# Mutating a minibinder against an Actinomycetota kinase

The target is a non-specific serine/threonine protein kinase from Actinomycetota.

Target sequence: MGIHAGTTLAGRYVLRSLLAVGGMGEVWRGTDAELDREIAIKVLKDGAMENDTFLKRFRNEAKNAAGLVHSNIAQVFDFGDHDGTPYIVMELVEGEPLSTILERERTLDEARLVTIMRHTCRGLAVAHEAGIMHRDVKPGNLLVQEGDLVKITDFGVSRGTDQTTLTATGMVMGTAQYLAPELALGKPATAASDLYALGIIAFEAVVGKRPFTAASAVDIAIAQVNEPVPPLPAGVSPELHALILQLLDKNPRRRPASALELDRILAELTLTDRDGGAQAPVDLSQPAQPPRRAMPPSIAPREYRPRPDVEHRRPRPR

Starting binder sequence: DDDDDDDKDPGEELEELVKKFFPDGNVTYEELKEKMREYYGDDIDDDQLDFLTQIVLRLYRRRRR

Folding the sequences together gives this model.
Amino acid sequence: MGIHAGTTLAGRYVLRSLLAVGGMGEVWRGTDAELDREIAIKVLKDGAMENDTFLKRFRNEAKNAAGLVHSNIAQVFDFGDHDGTPYIVMELVEGEPLSTILERERTLDEARLVTIMRHTCRGLAVAHEAGIMHRDVKPGNLLVQEGDLVKITDFGVSRGTDQTTLTATGMVMGTAQYLAPELALGKPATAASDLYALGIIAFEAVVGKRPFTAASAVDIAIAQVNEPVPPLPAGVSPELHALILQLLDKNPRRRPASALELDRILAELTLTDRDGGAQAPVDLSQPAQPPRRAMPPSIAPREYRPRPDVEHRRPRPR
Amino acid sequence: DDDDDDDKDPGEELEELVKKFFPDGNVTYEELKEKMREYYGDDIDDDQLDFLTQIVLRLYRRRRR
């Protein structure tokens, strides 16, 4: 309608190309003409503006992320309204969602998984310190860049620690497959709830599938509460195995106490290579594997994404 | 006894909560939904209230056996 390639928002932000389309909106690659840099622009679609849930989620993303500045959080730069269409200007994250990586590769090697988890913990720690729980941690919201640097996005479900607003808006539920048992029962989100979702991601990355699946979101949520964690493969490093089970403990008090503690545990893990030898703990100052060059990040449903032109430009290490 | 709430798993907490509101253990979906709405107030989204009510009722019935 009024939003297309070449549109200029606030006389400053120029839309260049569409990156993603979802049920609530569009994500565009654009240019900040004043700072001469590339940006991502999230625009709420006309139909979604009439949906109270989508509008609330869009506004919450801007509010929740506005004060969060960290290398592992996709930064919000600005927000506004263009002829009645709300938009958010944010950091353009060169990389791809972890969900896309997992769909393609099915599993991750353990050192790579630990690197991704540690970056995620560092971003979550900043949010949690500000009183903001993400509540929808999942592979689709983790944008993986060169060197397996992670940027967390989509704080639209997240809330502060004041639970009255959280229960009152009906935005209690994240994605059922990553939903902590206490959230399935309507209890307030805590840091431990976000860590449970990381446990589901870790299980998925080492097994190749999520631990709890069913025909409906309700049945999946029930399984989060009632069903034991299925066995992990025999080749998983013993310390990582134990950590995944701890993260998936039904009782949130038995999980690691904080994202910072989880980061410390991950830093000290001994991983077993395929020959059974111990590997050095993961060092975040160096990449675990060469970065993947793919399409720009998506924070919309994955059924639409740009082509991965950047992987053709990556030289082989020598 | 209230000090033990932090050590219980969510299923145990659920069973205690439902028994508090429905001592006979006989609860219908609509009765539970009404209590859940009273508990969460008028601000809860009807779709989310239905989702939570379905979860709580089915978990309670499965654990009561």
């Amino acid at each position: 309608m009024g939003i297309h390639a070449g549109t200029t928002l606030a006389g400053r932000y120029v839309l260049r190309s569409l990156l993603a389309v979802g049920g609530m909106g569009e994500v565009w690659r654009g240019t900040d003409a004043e700072l001469d840099r590339e940006i991502a622009i999230k625009v709420l679609k006309d139909g979604a503006m009439e949906n109270d849930t989508f509008l609330k989620r869009f506004r919450n993303e801007a509010k929740n992320a506005a004060g969060l500045v960290h290398s592992n959080i996709a930064q919000v730069f600005d927000f506004g309204d263009h002829d009645g269409t709300p938009y958010i200007v944010m950091e353009l994250v060169e990389g791809e969602p972890l969900s896309t990586i997992l769909e393609r590769e099915r599993t991750l090697d353990e050192a790579r998984l630990v690197t991704i988890m540690r970056h995620t913990c560092r971003g979550l720690a900043v949010a949690h310190e500000a009183g903001i729980m993400h509540r929808d941690v999942k592979p689709g919201n983790l944008l993986v860049q060169e060197g397996d640097l992670v940027k967390i996005t989509d704080f639209g479900v997240s809330r502060g620690t004041d639970q009255t607003t959280l229960t009152a808006t009906g935005m209690v539920m994240g994605t059922a497959q990553y939903l902590a048992p206490e959230l399935a029962l309507g209890k307030p989100a805590t840091a431990a709830s976000d860590l449970y979702a990381l446990g589901i991601i870790a299980f998925e990355a080492v097994v190749g599938k999520r631990p709890f699946t069913a025909a409906s979101a309700v049945d999946i949520a029930i399984a989060q509460v009632n069903e034991p964690v299925p066995p992990l493969p025999a080749g998983v490093s013993p310390e990582l195995h134990a950590l995944i089970l701890q993260l998936l403990d039904k009782n949130p008090r038995r999980r690691p106490a904080s994202a910072l503690e989880l980061d410390r545990i991950l830093a000290e893990l001994t991983l077993t290579d395929r020959d059974g030898g111990a590997q050095a703990p993961v060092d975040l100052s160096q990449p675990a594997q060469p970065p993947r060059r793919a399409m720009p990040p998506s924070i919309a449903p994955r059924e639409y994404r740009p082509r991965p032109d950047v992987e053709h430009r990556r030289p082989r290490p020598r | 006894d209230d000090d033990d709430d932090d050590d219980k798993d969510p299923g145990e907490e659920l069973e205690e909560l439902v028994k508090k509101f429905f001592p006979d253990g006989n609860v219908t979906y609509e009765e539970l939904k009404e209590k859940m709405r009273e508990y969460y107030g008028d601000d809860i989204d009807d779709d989310q209230l239905d989702f939570l009510t379905q979860i709580v009722l089915r978990l309670y019935r499965r654990r009561r056996r």

All structures here are predicted, and every binding outcome is computed from their interfaces rather than measured.

## Round 1

The binder mutations p.Asp6Thr/p.Lys8Phe are predicted to leave binding about the same. In the N-terminal loop, Thr6 gives up the aspartate's salt bridge to target Arg253, while Phe8 settles against target Lys250, Asn251 and Pro252. The binder shifts, and gains and losses may cancel. The starting design remains the reference.

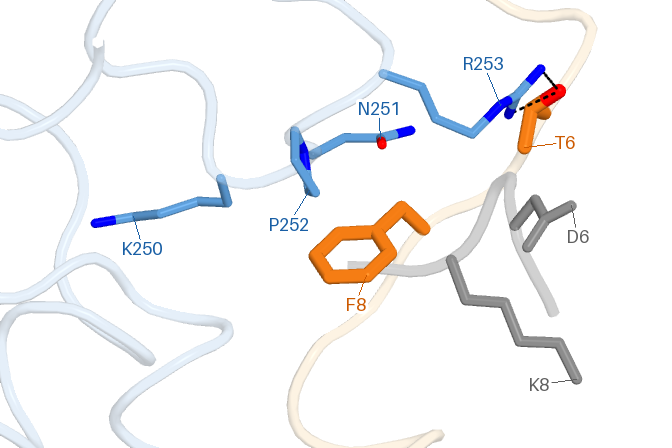
p.Asp6Thr/p.Lys8Phe, with old side chains in gray, new ones in orange, and target Lys250 to Arg253 in blue. In every panel, a dashed line is a polar contact in that particular model; the text follows the consensus of the predictions, so the two can differ.

## Round 2

Together, p.Asp43Ser/p.Phe51Arg/p.Leu59Gln are predicted to weaken binding and are dropped. The variant cannot be placed reliably. In the reference's helix 3, Phe51 rests on target Ala217 and Val218, and Leu59 on target Ile222, Val225 and Asn226; loop residue Asp43 is peripheral. Polar replacements may suit this largely nonpolar surface poorly.

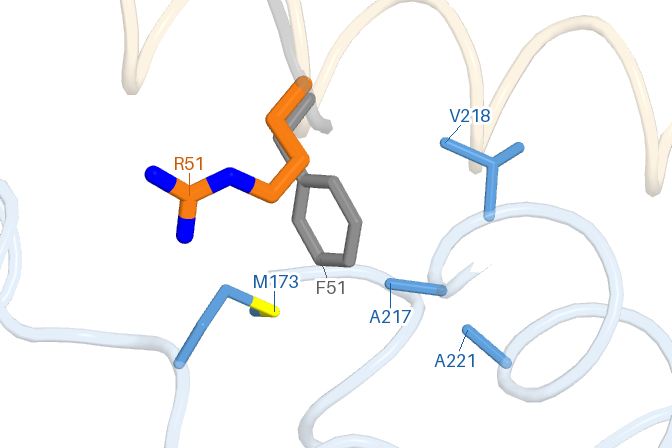
p.Phe51Arg laid onto the earlier pose, near target Met173, Ala217, Val218 and Ala221.

## Round 3

Predicted binding holds roughly steady with p.Phe51Gln/p.Arg62Lys. Both helix 3 positions loosen their contacts: Gln51 only grazes target Thr169 and Val172, and Lys62 skims target Ile222, where arginine packs. The ring at 51 thus appears replaceable in this setting. The reference stands.

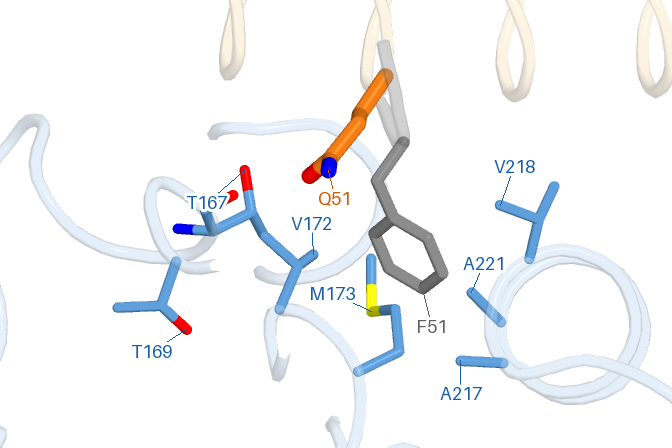
p.Phe51Gln beside target Thr169, Val172, Ala217 and Val218.

## Round 4

The pair p.Glu31Ser/p.Arg62Lys is predicted to strengthen binding and gives the new reference. Lys62 trades packing on target Ile222 for a salt bridge to target Glu227. The binder moves, and its N-terminal loop gains backbone hydrogen bonds to target Asn251 and Arg254. Position 31, in helix 2, has no consistent target contact before or after, though an indirect contribution is possible.

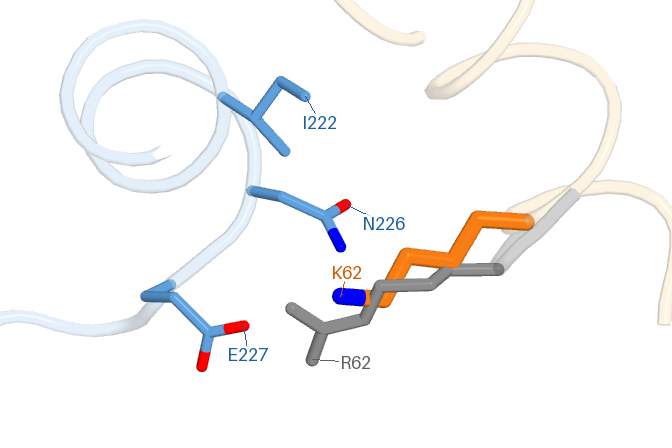
p.Arg62Lys with target Ile222, Asn226 and Glu227.

## Round 5

Combining p.Tyr40Phe/p.Phe51His/p.Arg58Asp is predicted to diminish binding sharply, so the reference is kept. No dependable pose emerges, leaving only the old contacts as clues. In helix 2, Phe40 lacks the hydroxyl that presumably bonds to the backbone of target Leu185. His51 is more polar than phenylalanine, and Asp58 replaces a salt bridge to target Asp219 with possible repulsion.

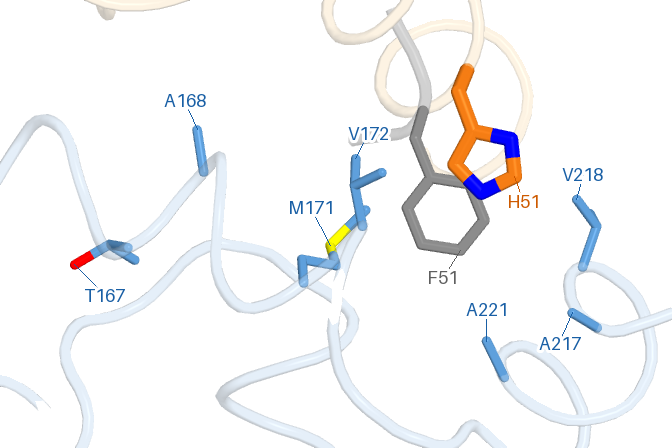
p.Phe51His among target Thr167, Ala168, Met171 and Val218.

## Round 6

With p.Asp9Gln/p.Ile55Trp, binding is predicted to weaken greatly, and both are discarded. The variant's placement is uncertain. In the reference, loop residue Asp9 lies against target Lys250 and Asn251, and helix 3 residue Ile55 against target Ala221. Tryptophan may be too bulky there, although its effect is not separated from that of Gln9.

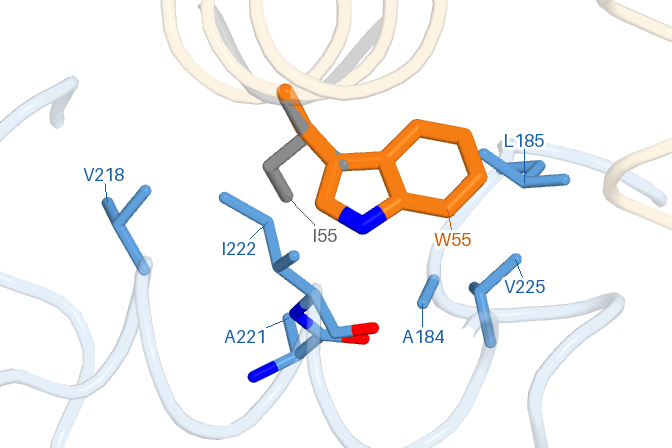
p.Ile55Trp laid onto the earlier pose, near target Leu185, Val218, Ala221 and Ile222.

## Round 7

The mutations p.Leu14Met/p.Lys62Leu are predicted to boost binding greatly, and both enter the reference. Met14, in helix 1, meets target Leu185 just as leucine does. Leu62 loses the salt bridge to target Glu227 and only brushes target Ile222. Flexible methionine may fit better, but the contacts do not explain so large a gain.

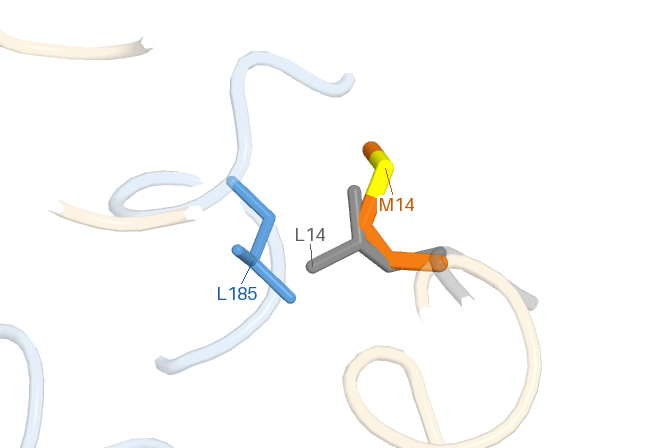
p.Leu14Met next to target Leu185.

## Round 8

Introducing p.Phe51Met/p.Leu62Phe is predicted to weaken binding. Met51 keeps target Val218 but exchanges target Met171 and Ala217 for Leu166 and Thr167, while Phe62 hardly reaches target Asn226. A flat ring may fill the site at 51 better, or the added bulk at 62 may be unhelpful. Neither mutation is retained.

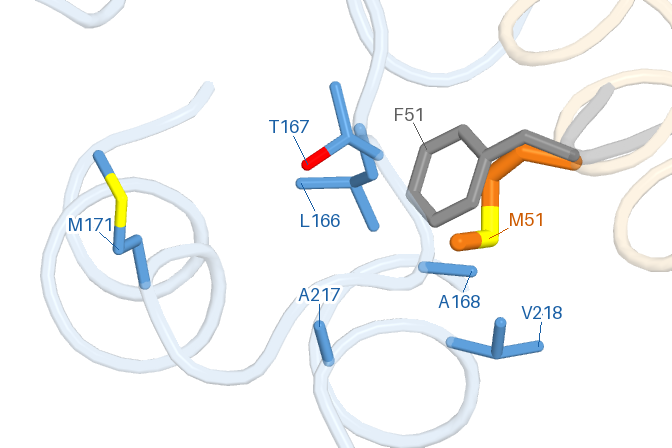
p.Phe51Met with target Leu166, Thr167, Met171, Ala217 and Val218.

## Round 9

Binding is predicted to diminish with p.Tyr40Trp/p.Gln48Val/p.Leu59Phe. In helix 3, Val48 cannot reproduce glutamine's hydrogen bond to the backbone of target Thr165, and Phe59 loses target Leu185 and Val225. The pose changes, with Trp40 bonding to the backbone of target Gly186 instead of Leu185. The losses plausibly outweigh the new contacts, and the reference stays.

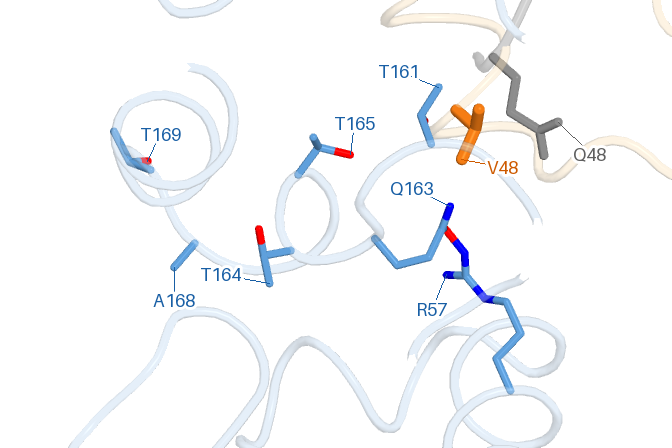
p.Gln48Val near target Thr161, Gln163 and Thr165.

## Round 10

Little change in binding is predicted for p.Asp6Gly/p.Asp47Pro, which is not carried forward. Gly6 loses the salt bridge to target Arg253 but keeps a backbone hydrogen bond to target Asn251. Position 47, in helix 3, stays at the margin of the interface. As in round 1, that salt bridge looks dispensable.

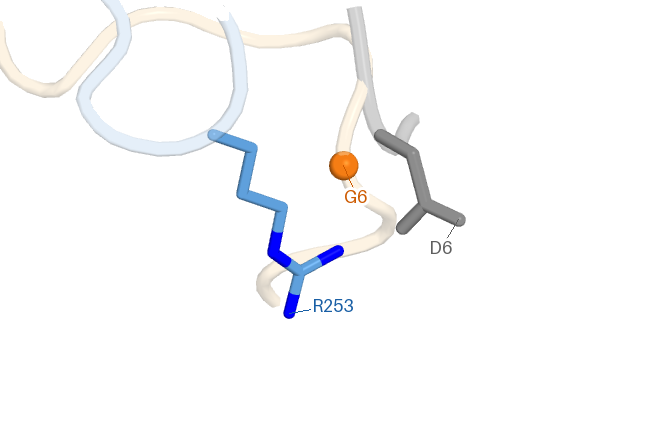
p.Asp6Gly beside target Arg253.

## Round 11

The double mutation p.Glu13Gln/p.Arg63Phe is predicted to diminish binding. Neutral Gln13, in helix 1, loses the salt bridge to target Lys187, and Phe63, in helix 3, cannot supply arginine's hydrogen bond to target Asn226. Either polar loss could be responsible. The reference is unchanged.

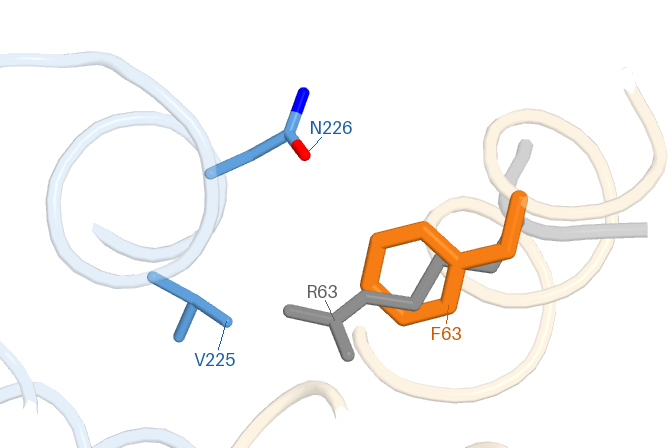
p.Arg63Phe with target Val225 and Asn226.

## Round 12

For p.Pro10Gly/p.Glu13Asp, binding is predicted to weaken markedly, and the pair is set aside. In helix 1, Pro10 nestles against target Pro181, Glu182 and Pro252; glycine loses that packing and may loosen the helix. Asp13 keeps its charge but seems too short to reach target Lys187. The binder shifts, and its loop loses salt bridges to target Arg253 and Arg254.

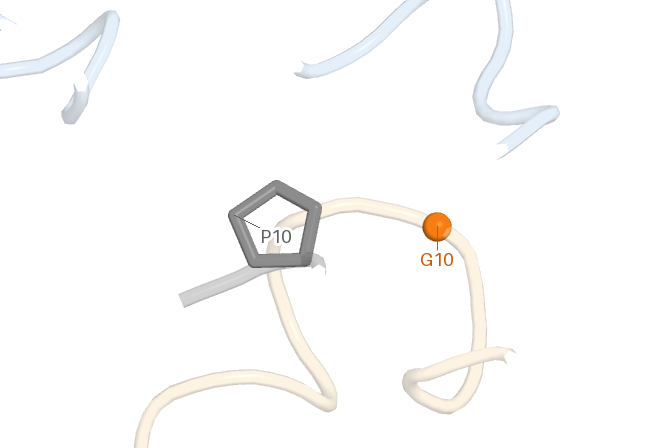
p.Pro10Gly, with the old binder laid onto the new pose and no target residue close enough to draw.

## Round 13

Pairing p.Tyr40Ser/p.Ile55Met is predicted to weaken binding, so the reference holds. Small Ser40 loses both the hydrogen bond to target Leu185 and the packing on target Gly186. Met55 extends beyond target Ala221 to Ala184 and Ile222, but this wider contact either fails to compensate or crowds the site.

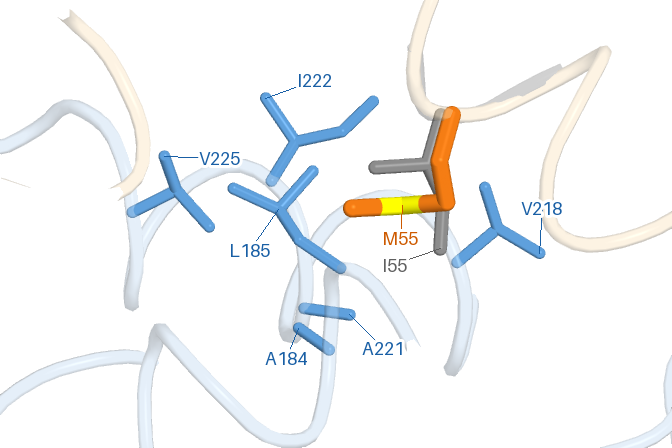
p.Ile55Met among target Ala184, Ala221 and Ile222.

## Round 14

The set p.Asp6Pro/p.Leu52Thr/p.Ile55Val is predicted to strengthen binding and is adopted. Pro6 gives up the salt bridge but still lies against target Arg253 and keeps its backbone bond to target Asn251. In helix 3, Thr52 preserves contact with target Leu185 and Gly186, while Val55 meets target Val218 as well as Ala221. A stiffer loop or a closer-seated helix could explain the shared gain.

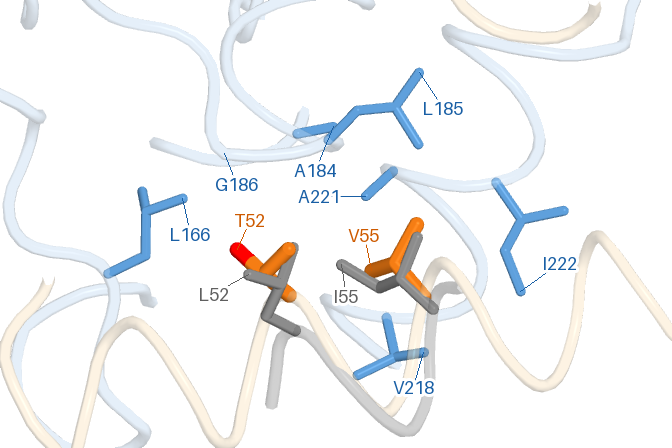
p.Leu52Thr/p.Ile55Val with target Leu185, Gly186, Val218 and Ala221.

## The resulting design

The best design is the round 14 reference, predicted to bind far more strongly than the start, through a confidently modelled interface. It carries p.Asp6Pro/p.Leu14Met/p.Glu31Ser/p.Leu52Thr/p.Ile55Val/p.Arg62Leu.

Final binder sequence: DDDDDPDKDPGEEMEELVKKFFPDGNVTYESLKEKMREYYGDDIDDDQLDFTTQVVLRLYRLRRR

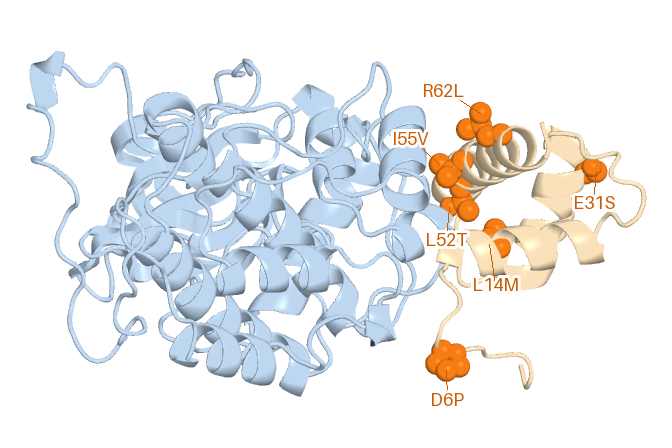
The final complex, with the target pale blue, the binder pale orange and side chains that differ from the start as orange spheres.

## What this target wants

Because every round combines mutations, preferences at single positions are inferences.

Along the target helix from Ala217 to Asn226, the predictions favor a nonpolar binder face: Phe51, a compact residue such as valine at 55, and Leu59. Glutamine at 51 is tolerated in one pairing. Polar partners flank this face, with binder Arg58 meeting target Asp219, binder Arg63 meeting target Asn226, and binder Gln48 bonding to the target backbone around Thr164 to Leu166.

Around target Leu185 to Lys187, they favor binder Tyr40 for its hydrogen bond, Glu13 for its charge and reach, and Met14 and Thr52 for packing. Near target Lys250 to Arg254, they favor binder Pro10 and backbone hydrogen bonds from the preceding loop. Binder positions 6 and 62 do not appear to need a charge.

The predictions disfavor combinations that enlarge binder position 55, put an acid at 58 or glycine at 10, shorten or neutralize Glu13, or replace Tyr40 or Leu59.